The target was a winged helix-turn-helix domain-containing protein from Pseudomonadota, possibly represented here by a single domain. The site lay across helices and neighbouring loops, and the binder was an antibody Fv.

Target sequence: MTKSTRKDFRMVGPKPQTHLLLDHFSDKSSITAVEAAALYRIRSLSRRIVDLKKEGHRFSKQHSVDPTGQRYVRYHYLGLSQSGSAV

Starting Fv: VH: EVQLVESGGGVVQPGRSLRLSCAASGFIFGLAVMHWVRQAPGKGLEWVAVISYNGGETYYADSVKGRFTISRDNSKSTLYLQMNNLRAEDTAVYYCARFRLIYSSSSDGYTLFLSYWGQGTLVTVSS VL: QSVLTQPPSVSAAPGQKVTISCSGSSSIDGNWAASWYQQLPGTAPKLLIYDNSNRASGIPDRFSGSKSGTSATLGITGLQTGDEADYYCGTWEGSLYVYVFGGGTKLTVL

Folding the sequences together gives this model.
């Protein structure tokens, strides 16, 4: 038996952070960068969203302002491409 | 309210085949990694197989490699286990289970676990 | 040669505390993360603890988990007769793409 040196997630060719987001979206319809950092230690949500879009996943952006006046984006998961007109 | 309902179990003779199904609801099935786990009567849990969310990757326990095939139909939210060339030692209750992935700061890595289990379907292989 | 080793059985009286150990063999990464599953008689397994110490939703705080070195521990305080069950530890071994269970521990509440 080969000795394991570290627990790794190797289920899908994409980076582990995209797996975390897919698992998140299996239960939740949206996420923000603050949530992604707090829940999953994802430092660049927008980059991971780009990675998921390359695999056919679709998103919409909801632009908002928090109570301190800071702008942020909430990404809503819309499913895989080829479902076309789902909004 | 995640629900996983297995079906397709029964009594078969050695060398025969069975196909198990697991109907899923309460989550977006096509985004979830799924497993089969079995338990022989009076024995412990034995992991059988895993399938990625899109079906592109599958892995099997050594005891079933070449005989069992895990698959999925995401349009039907259904997981399958095709079991060929069944042996007496394949007699067990078969569970489907949903895999969850989290990042953990306490372990500084990724943690995976079987968050929801179906109630199981019994397969008996006897002559 | 179980990768995860548990005692076959433990017992204690109602109201007492019990611990169940799960030791990883040298063949597993020493920094493995434990999950714990409860299987009540005649039922499917249910997740209790993940990531060594996090309780699953709906699990009362008298169930706890910890890990020191290569050994994980499930603790149950205030034992009730309804806690009589089989308990399994488990972990994902990513280098081999397998999920591994311990052999299970039967808890008897006397």
């Amino acid at each position: 038996m080969t000795k394991s040196t570290r627990k790794d997630f190797r289920m899908v060719g994409p980076k582990p952070q995209t797996h975390l987001l897919l698992d998140h979206f299996s239960d939740k319809s949206s996420i923000t960068a603050v949530e992604a950092a707090a829940l999953y230690r994802i430092r660049s949500l927008s980059r991971r969203i780009v990675d998921l879009k390359k695999e056919g996943h679709r998103f919409s952006k909801q632009h908002s302002v928090d109570p301190t006046g800071q702008r942020y984006v909430r990404y809503h998961y819309l499913g895989l491409s080829q479902s076309g007109s789902a909004v | 309210e995640v629900q996983l309902v297995e079906s397709g179990g029964g009594v078969v003779q050695p060398g025969r085949s069975l196909r198990l199904s697991c109907a899923a609801s309460g989550f977006i099935f096509g985004l979830a990694v799924m497993h089969w786990v079995r338990q022989a009567p009076g024995k412990g849990l034995e992991w059988v197989a895993v399938i990625s969310y899109n079906g592109g990757e599958t892995y099997y326990a050594d005891s079933v490699k070449g005989r069992f095939t895990i698959s999925r139909d995401n349009s039907k939210s259904t997981l399958y286990l095709q079991m060929n060339n069944l042996r007496a030692e394949d007699t067990a209750v078969y569970y489907c289970a949903r895999f969850r992935l989290i990042y953990s700061s306490s372990s500084d890595g990724y943690t995976l676990f079987l968050s929801y289990w179906g109630q199981g379907t019994l397969v008996t292989v006897s002559s | 040669q179980s990768v995860l080793t548990q005692p076959p059985s433990v017992s204690a009286a109602p109201g007492q505390k019990v611990t169940i150990s799960c030791s990883g063999s040298s063949s597993i990464d020493g920094n493995w993360a434990a999950s714990w599953y409860q299987q009540l008689p005649g039922t499917a397994p249910k997740l209790l603890i993940y990531d060594n110490s996090n309780r699953a939703s709906g699990i009362p705080d008298r169930f706890s988990g910890s890990k020191s070195g290569t050994s994980a521990t499930l603790g149950i305080t205030g034992l009730q007769t309804g806690d009589e069950a089989d308990y399994y530890c488990g972990t994902w071994e990513g280098s081999l793409y397998v999920y591994v269970f311990g052999g299970g521990t039967k808890l008897t509440v006397l």

Binder residues carry the prefix H: or L: for the heavy or light chain, and target residues have no prefix. Numbering is sequential along each chain and follows no antibody scheme. All structures were predicted, and every verdict on binding came from scoring their interfaces, not from measurement.

In the starting model, a largely hydrophobic patch of the target, formed by F9, P16, H19 and L20, received H:L101, H:Y110 and H:L112 from CDR-H3. Nearby, H:R100 formed salt bridges with D23 and D27, while H:R98 paired with D27 and hydrogen-bonded to S26. From CDR-H1, H:I28 made a backbone hydrogen bond with S26, and H:L31 rested against L22, F25, S26 and Y77. Each mutant was compared with its parent sequence, the best design up to that point.

The first mutant combined F to N at position H:27, F to G at position H:99 and Y to D at position H:103. It came out far behind in the prediction. In the parent, both phenylalanines had only grazed the target, while H:Y103 lay against Y40 and R41. The mutant could not be placed reliably, so no new contacts were available to explain the loss. Removing three aromatic side chains may have disturbed the loops themselves, but no single mutation could be blamed.

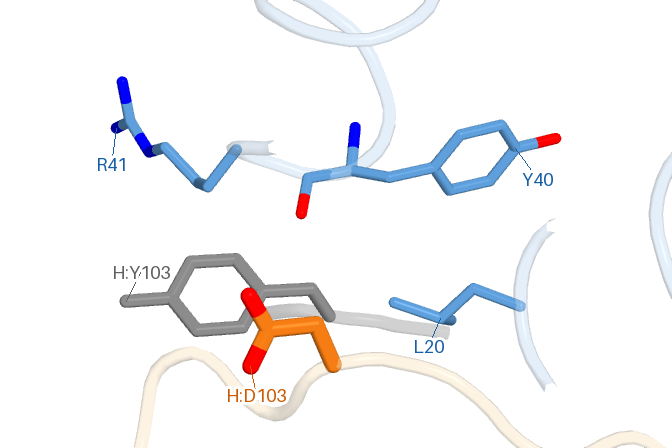
Y to D at position H:103, overlaid on the parent's pose, with the old side chain in gray, the new one in orange and target residues L20, Y40 and R41 in blue. The close-ups each come from a single predicted structure, whose polar contacts are dashed; a bond that most other predictions lack is treated as absent in the text.

L to V at position H:101, D to N at position L:29 and G to D at position L:94 were together predicted to be neutral. Leucine had reached F9, H19 and L20, whereas the shorter valine kept only L20, and the light-chain positions lost their faint contacts. As the binder shifted, the salt bridge from H:R98 to D27 disappeared, but H:V33, H:Y53 and H:Y59 found packing on M11, H19 and F9, respectively. Gains and losses may have cancelled, and the parent sequence was retained.

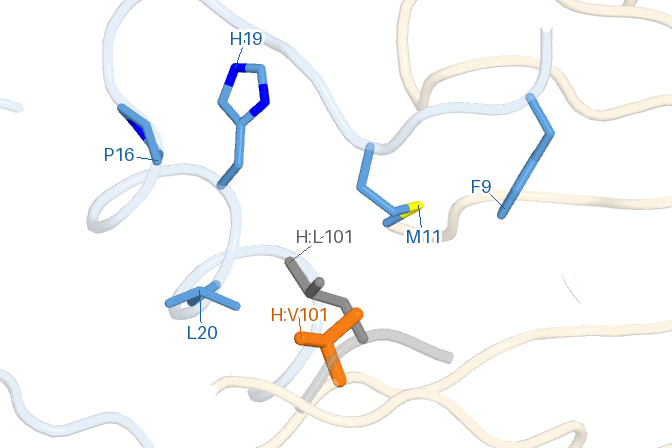
L to V at position H:101, with target residues F9, M11, P16, H19 and L20.

A mutant carrying only L to P at position H:101 was superior by the score. Proline gave up F9, kept H19 and L20, and added packing against D23. Its ring restricts the backbone while still offering a nonpolar surface, which may have suited the loop in this setting. This mutant became the parent sequence.

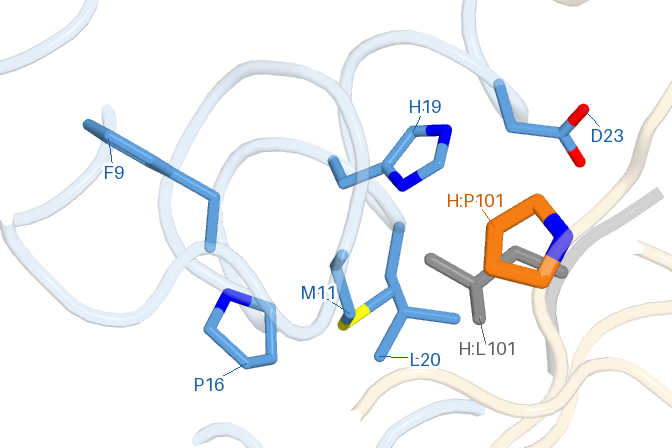
L to P at position H:101, with target residues F9, M11, P16, H19, L20 and D23.

Next came F to Q at position H:99, P to L at position H:101 and Y to R at position H:103, and this mutant came out far ahead in the prediction. In a shifted pose, the restored leucine covered F9, M11, P16, H19 and L20, and its backbone hydrogen-bonded to D23. H:Q99 remained a marginal contact, and H:R103 lay against R41 as the tyrosine had. Elsewhere, H:E57 gained packing on V12, and H:R100 exchanged its salt bridge with D23 for hydrogen bonds to S26 and the D23 backbone.

Because leucine had been present at the start, the advance over the starting design had to come from H:Q99, H:R103 or both, perhaps by seating the loop so that leucine reached more of the patch. All three mutations were carried forward.

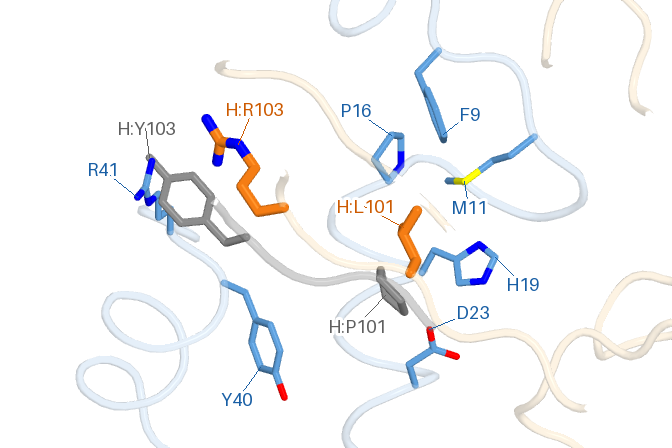
P to L at position H:101 and Y to R at position H:103, with target residues F9, M11, P16, H19, D23, Y40 and R41.

The combination of N to D at position H:54, Q to D at position H:99 and W to D at position L:92 was predicted to be severely damaging. The heavy-chain residues had made only glancing contacts, but L:W92 had packed against F9 and M11 and hydrogen-bonded to the R10 backbone. No dependable pose emerged for the mutant. Replacing a broad indole with a small carboxylate beside hydrophobic residues was a plausible cause, although the other added charges may have contributed.

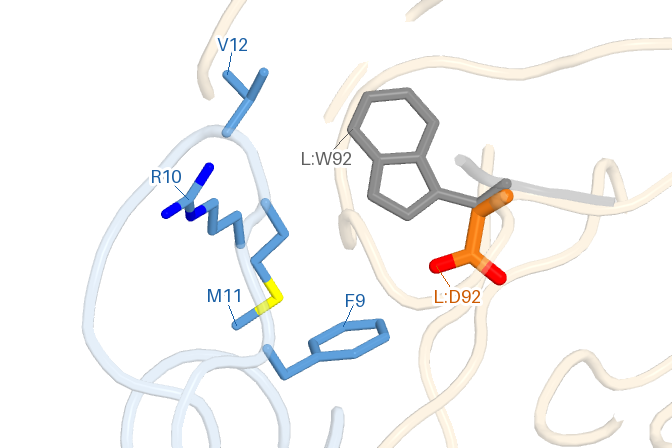
W to D at position L:92, overlaid on the parent's pose, with target residues F9, R10, M11 and V12.

With G to N at position L:94 alone, the Fv was expected to be a much weaker binder. Glycine had merely brushed R10, whereas asparagine hydrogen-bonded to the backbones of D8 and R10 and leaned on F9. However, L:W92 lost its packing on M11, and H:E57 lost V12. The new local bonds apparently did not repay the disturbance elsewhere, a reason to judge a mutation across the whole interface.

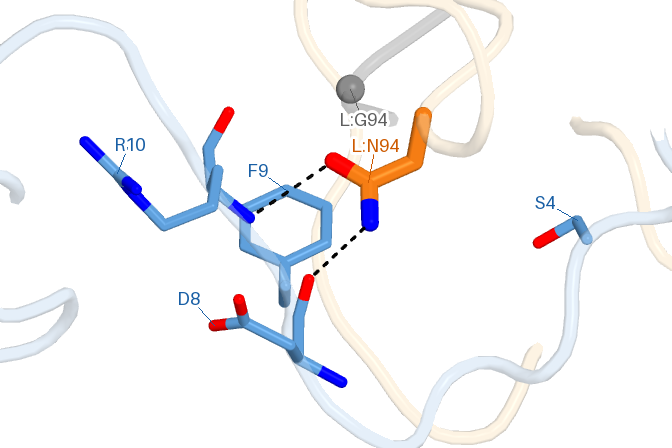
G to N at position L:94, with target residues S4, D8, F9 and R10.

V to R at position L:98 was predicted to be tolerated, with no clear gain. Neither side chain engaged the target consistently, which probably explained why so large a change in size and charge mattered so little. The mutation was not kept.

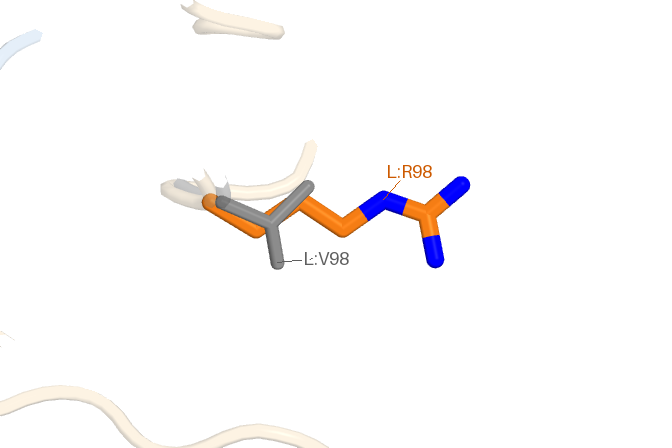
V to R at position L:98, with no target residue near enough to be drawn.

A mutant with N to L at position H:54, R to K at position H:103 and G to V at position H:109 came out about level with the parent sequence. Lysine preserved the long, positively charged side chain against R41 and added a backbone hydrogen bond to it. H:L54 only skimmed L80, H:V109 lost the glycine's slight contact with R6, and H:Y110 ceased to pack on L20. These modest changes seemed to balance, and the parent stayed in place.

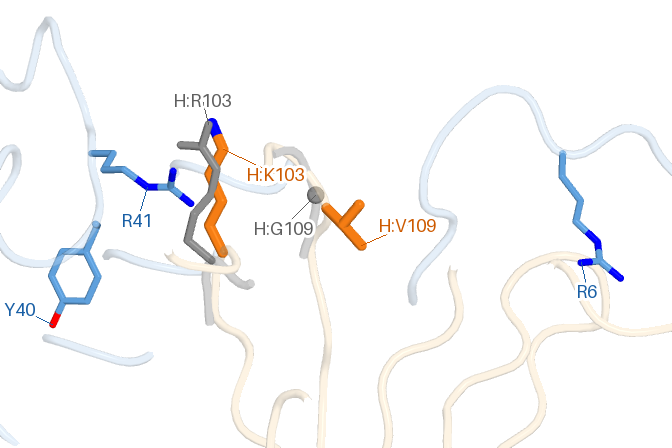
R to K at position H:103 and G to V at position H:109, with target residues R6, Y40 and R41.

The single mutation Y to R at position H:110 was predicted to be strongly deleterious. Tyrosine had lain against F9, P16 and L20, while arginine met M11 and P16 in a shifted pose. H:L101 also lost F9, and H:R100 traded its hydrogen bonds for a salt bridge with D23. A flexible, charged side chain appeared to be a poor substitute for an aromatic ring on this nonpolar surface.

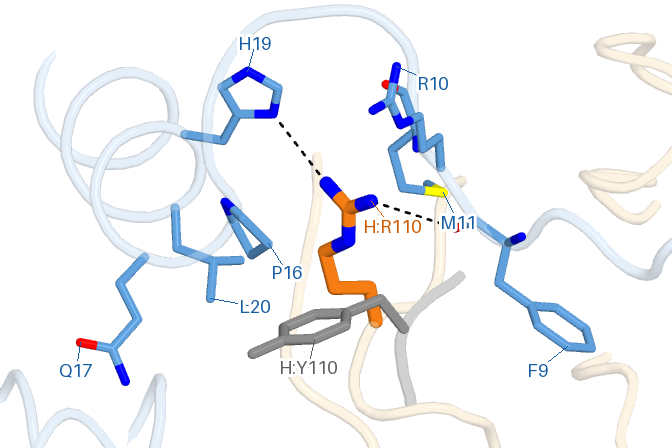
Y to R at position H:110, with target residues F9, R10, M11, P16, Q17, H19 and L20.

R to Y at position H:98, R to P at position H:100 and Y to R at position H:110 gave a mutant that was far inferior by the score. Its position on the target was uncertain. It lacked both arginines that had engaged D23, S26 and D27, but the mutation at H:110 had been very costly alone, so the price of losing them could not be separated out.

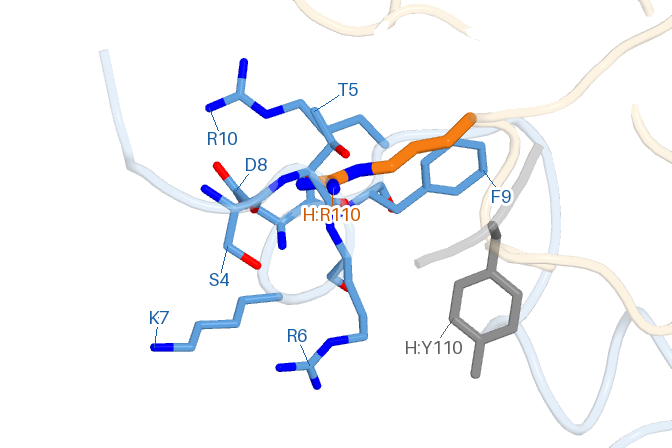
Y to R at position H:110, overlaid on the parent's pose, with target residues S4 through R10.

Another mutant joined R to V at position H:98, I to M at position H:102 and R to K at position H:103, and it fell far behind in the prediction. Again, the model settled on no trustworthy pose. H:I102 had scarcely touched L20, and lysine at H:103 had been tolerated in another combination. Suspicion therefore fell mainly on H:98, where valine could supply neither the salt bridge to D27 nor the hydrogen bond to S26.

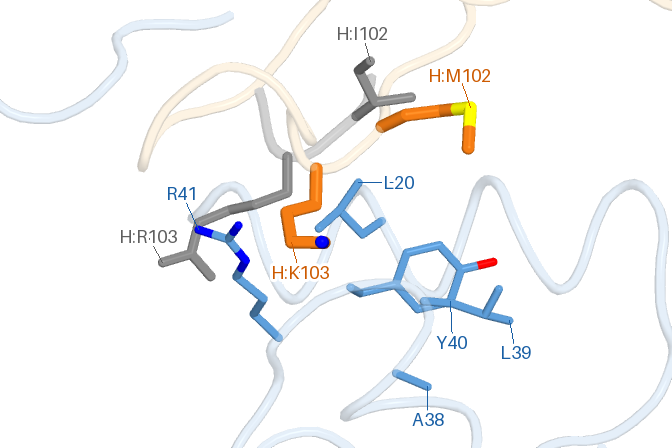
R to K at position H:103 and I to M at position H:102, with target residues L20, A38, L39, Y40 and R41.

Y to S at position H:110 yielded what was expected to be a far weaker binder. In place of the ring's packing on F9, P16 and L20, serine made only slight contact with K15 and L20. The binder moved, and CDR-H2 lost contacts with V12, G13 and P14. Since both a long charged residue and a small polar one had fared badly here, the tyrosine probably helped to hold the overall pose.

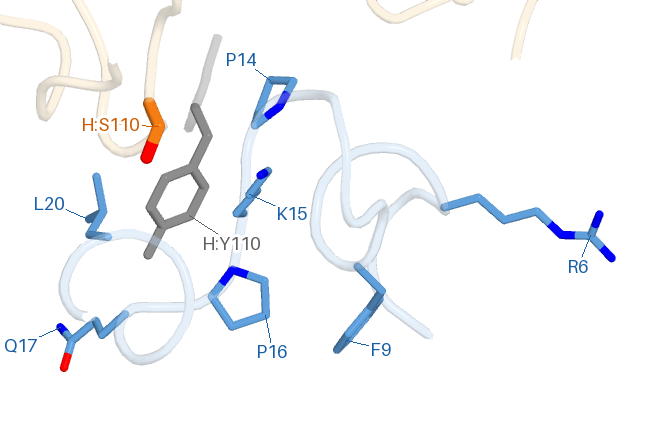
Y to S at position H:110, with target residues R6, F9, P14, K15, P16, Q17 and L20.

On its own, G to Y at position L:94 was predicted to be highly damaging. Tyrosine found no lasting contact, while H:L101 lost P16 and H:R100 again swapped its hydrogen bonds for a salt bridge with D23. Together with the asparagine result, this suggested that the current pose relied on glycine's small size or backbone freedom. Aspartate had been tolerated here, but in a different parent and alongside other mutations.

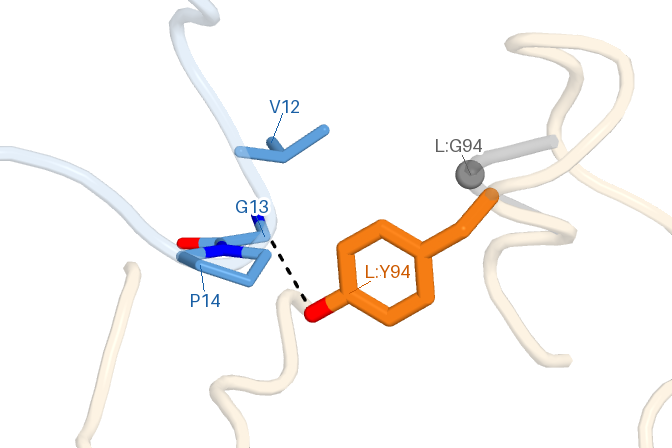
G to Y at position L:94, with the parent overlaid on the mutant's pose and target residues V12, G13 and P14 drawn.

The mutant bearing V to P at position H:33, R to G at position H:98 and R to P at position H:100 was greatly inferior by the score. H:V33 had been only lightly in touch with V12 and H19, whereas the arginines had bonded to D23, S26 and D27. The mutant had no reliable placement. Lost charge pairing was a likely factor, although new prolines and a glycine could also have altered the backbone.

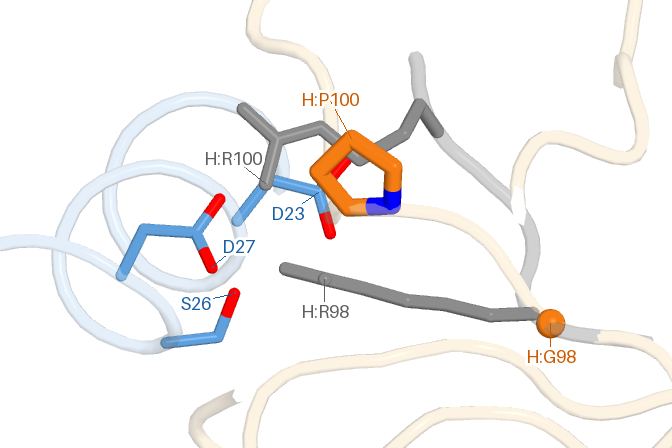
R to P at position H:100 and R to G at position H:98, overlaid on the parent's pose, with target residues D23, S26 and D27.

N to R at position H:54, S to D at position H:115 and N to L at position L:31 were together predicted to be beneficial. Both asparagines had hardly reached the target. Now the longer H:R54 hydrogen-bonded to the E55 backbone and packed against L80, and L:L31 rested on R6. H:D115, like the serine before it, had no stable target contact. H:R100 regained its salt bridge with D23 while losing the bond to that residue's backbone, and H:R98 lost its hydrogen bond to S26. Added contact at the rim may have produced the gain, but no mutation was tested alone. All three were kept.

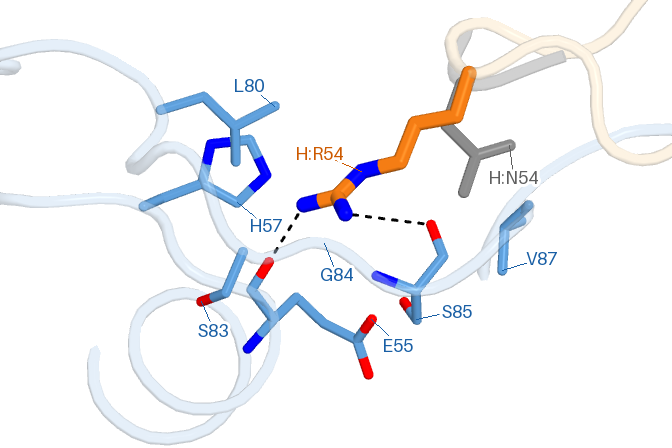
N to R at position H:54, with target residues E55, H57, L80, S83, G84, S85 and V87.

This mutant was the best design overall, far ahead of the start in the prediction and with a confidently modelled interface. It differed from the starting Fv by H:R54, H:Q99, H:R103, H:D115 and L:L31.

Final Fv: VH: EVQLVESGGGVVQPGRSLRLSCAASGFIFGLAVMHWVRQAPGKGLEWVAVISYRGGETYYADSVKGRFTISRDNSKSTLYLQMNNLRAEDTAVYYCARQRLIRSSSSDGYTLFLDYWGQGTLVTVSS VL: QSVLTQPPSVSAAPGQKVTISCSGSSSIDGLWAASWYQQLPGTAPKLLIYDNSNRASGIPDRFSGSKSGTSATLGITGLQTGDEADYYCGTWEGSLYVYVFGGGTKLTVL

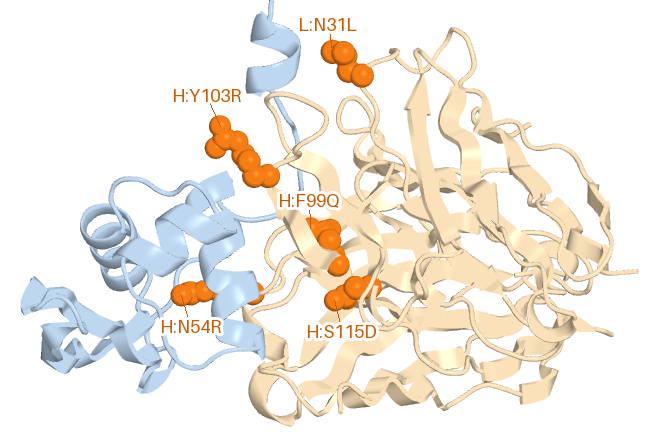
The whole final complex, with the target in pale blue, the binder in pale orange and side chains that differ from the start as orange spheres.

The predictions favored a binder that covered the target's F9, M11, P16, H19 and L20 with nonpolar and aromatic side chains. Tyrosine at H:110 had the most direct support, accompanied by tryptophan at L:92 and leucine at H:101, although proline had outperformed that leucine in the starting background. Beside this patch, they favored arginines at H:98 and H:100 facing D23 and D27, a preference inferred from contacts and combined mutations. H:I28 and H:L31 packed around S26 in both the starting and final models but were never varied.

At the edges, the favored combinations included glutamine at H:99, arginine or lysine at H:103 despite the like charge of R41, arginine at H:54 and leucine at L:31. The predictions disfavored a charged or small polar replacement for H:Y110, asparagine or tyrosine in place of L:G94, and combinations that removed H:R98, H:R100 or L:W92.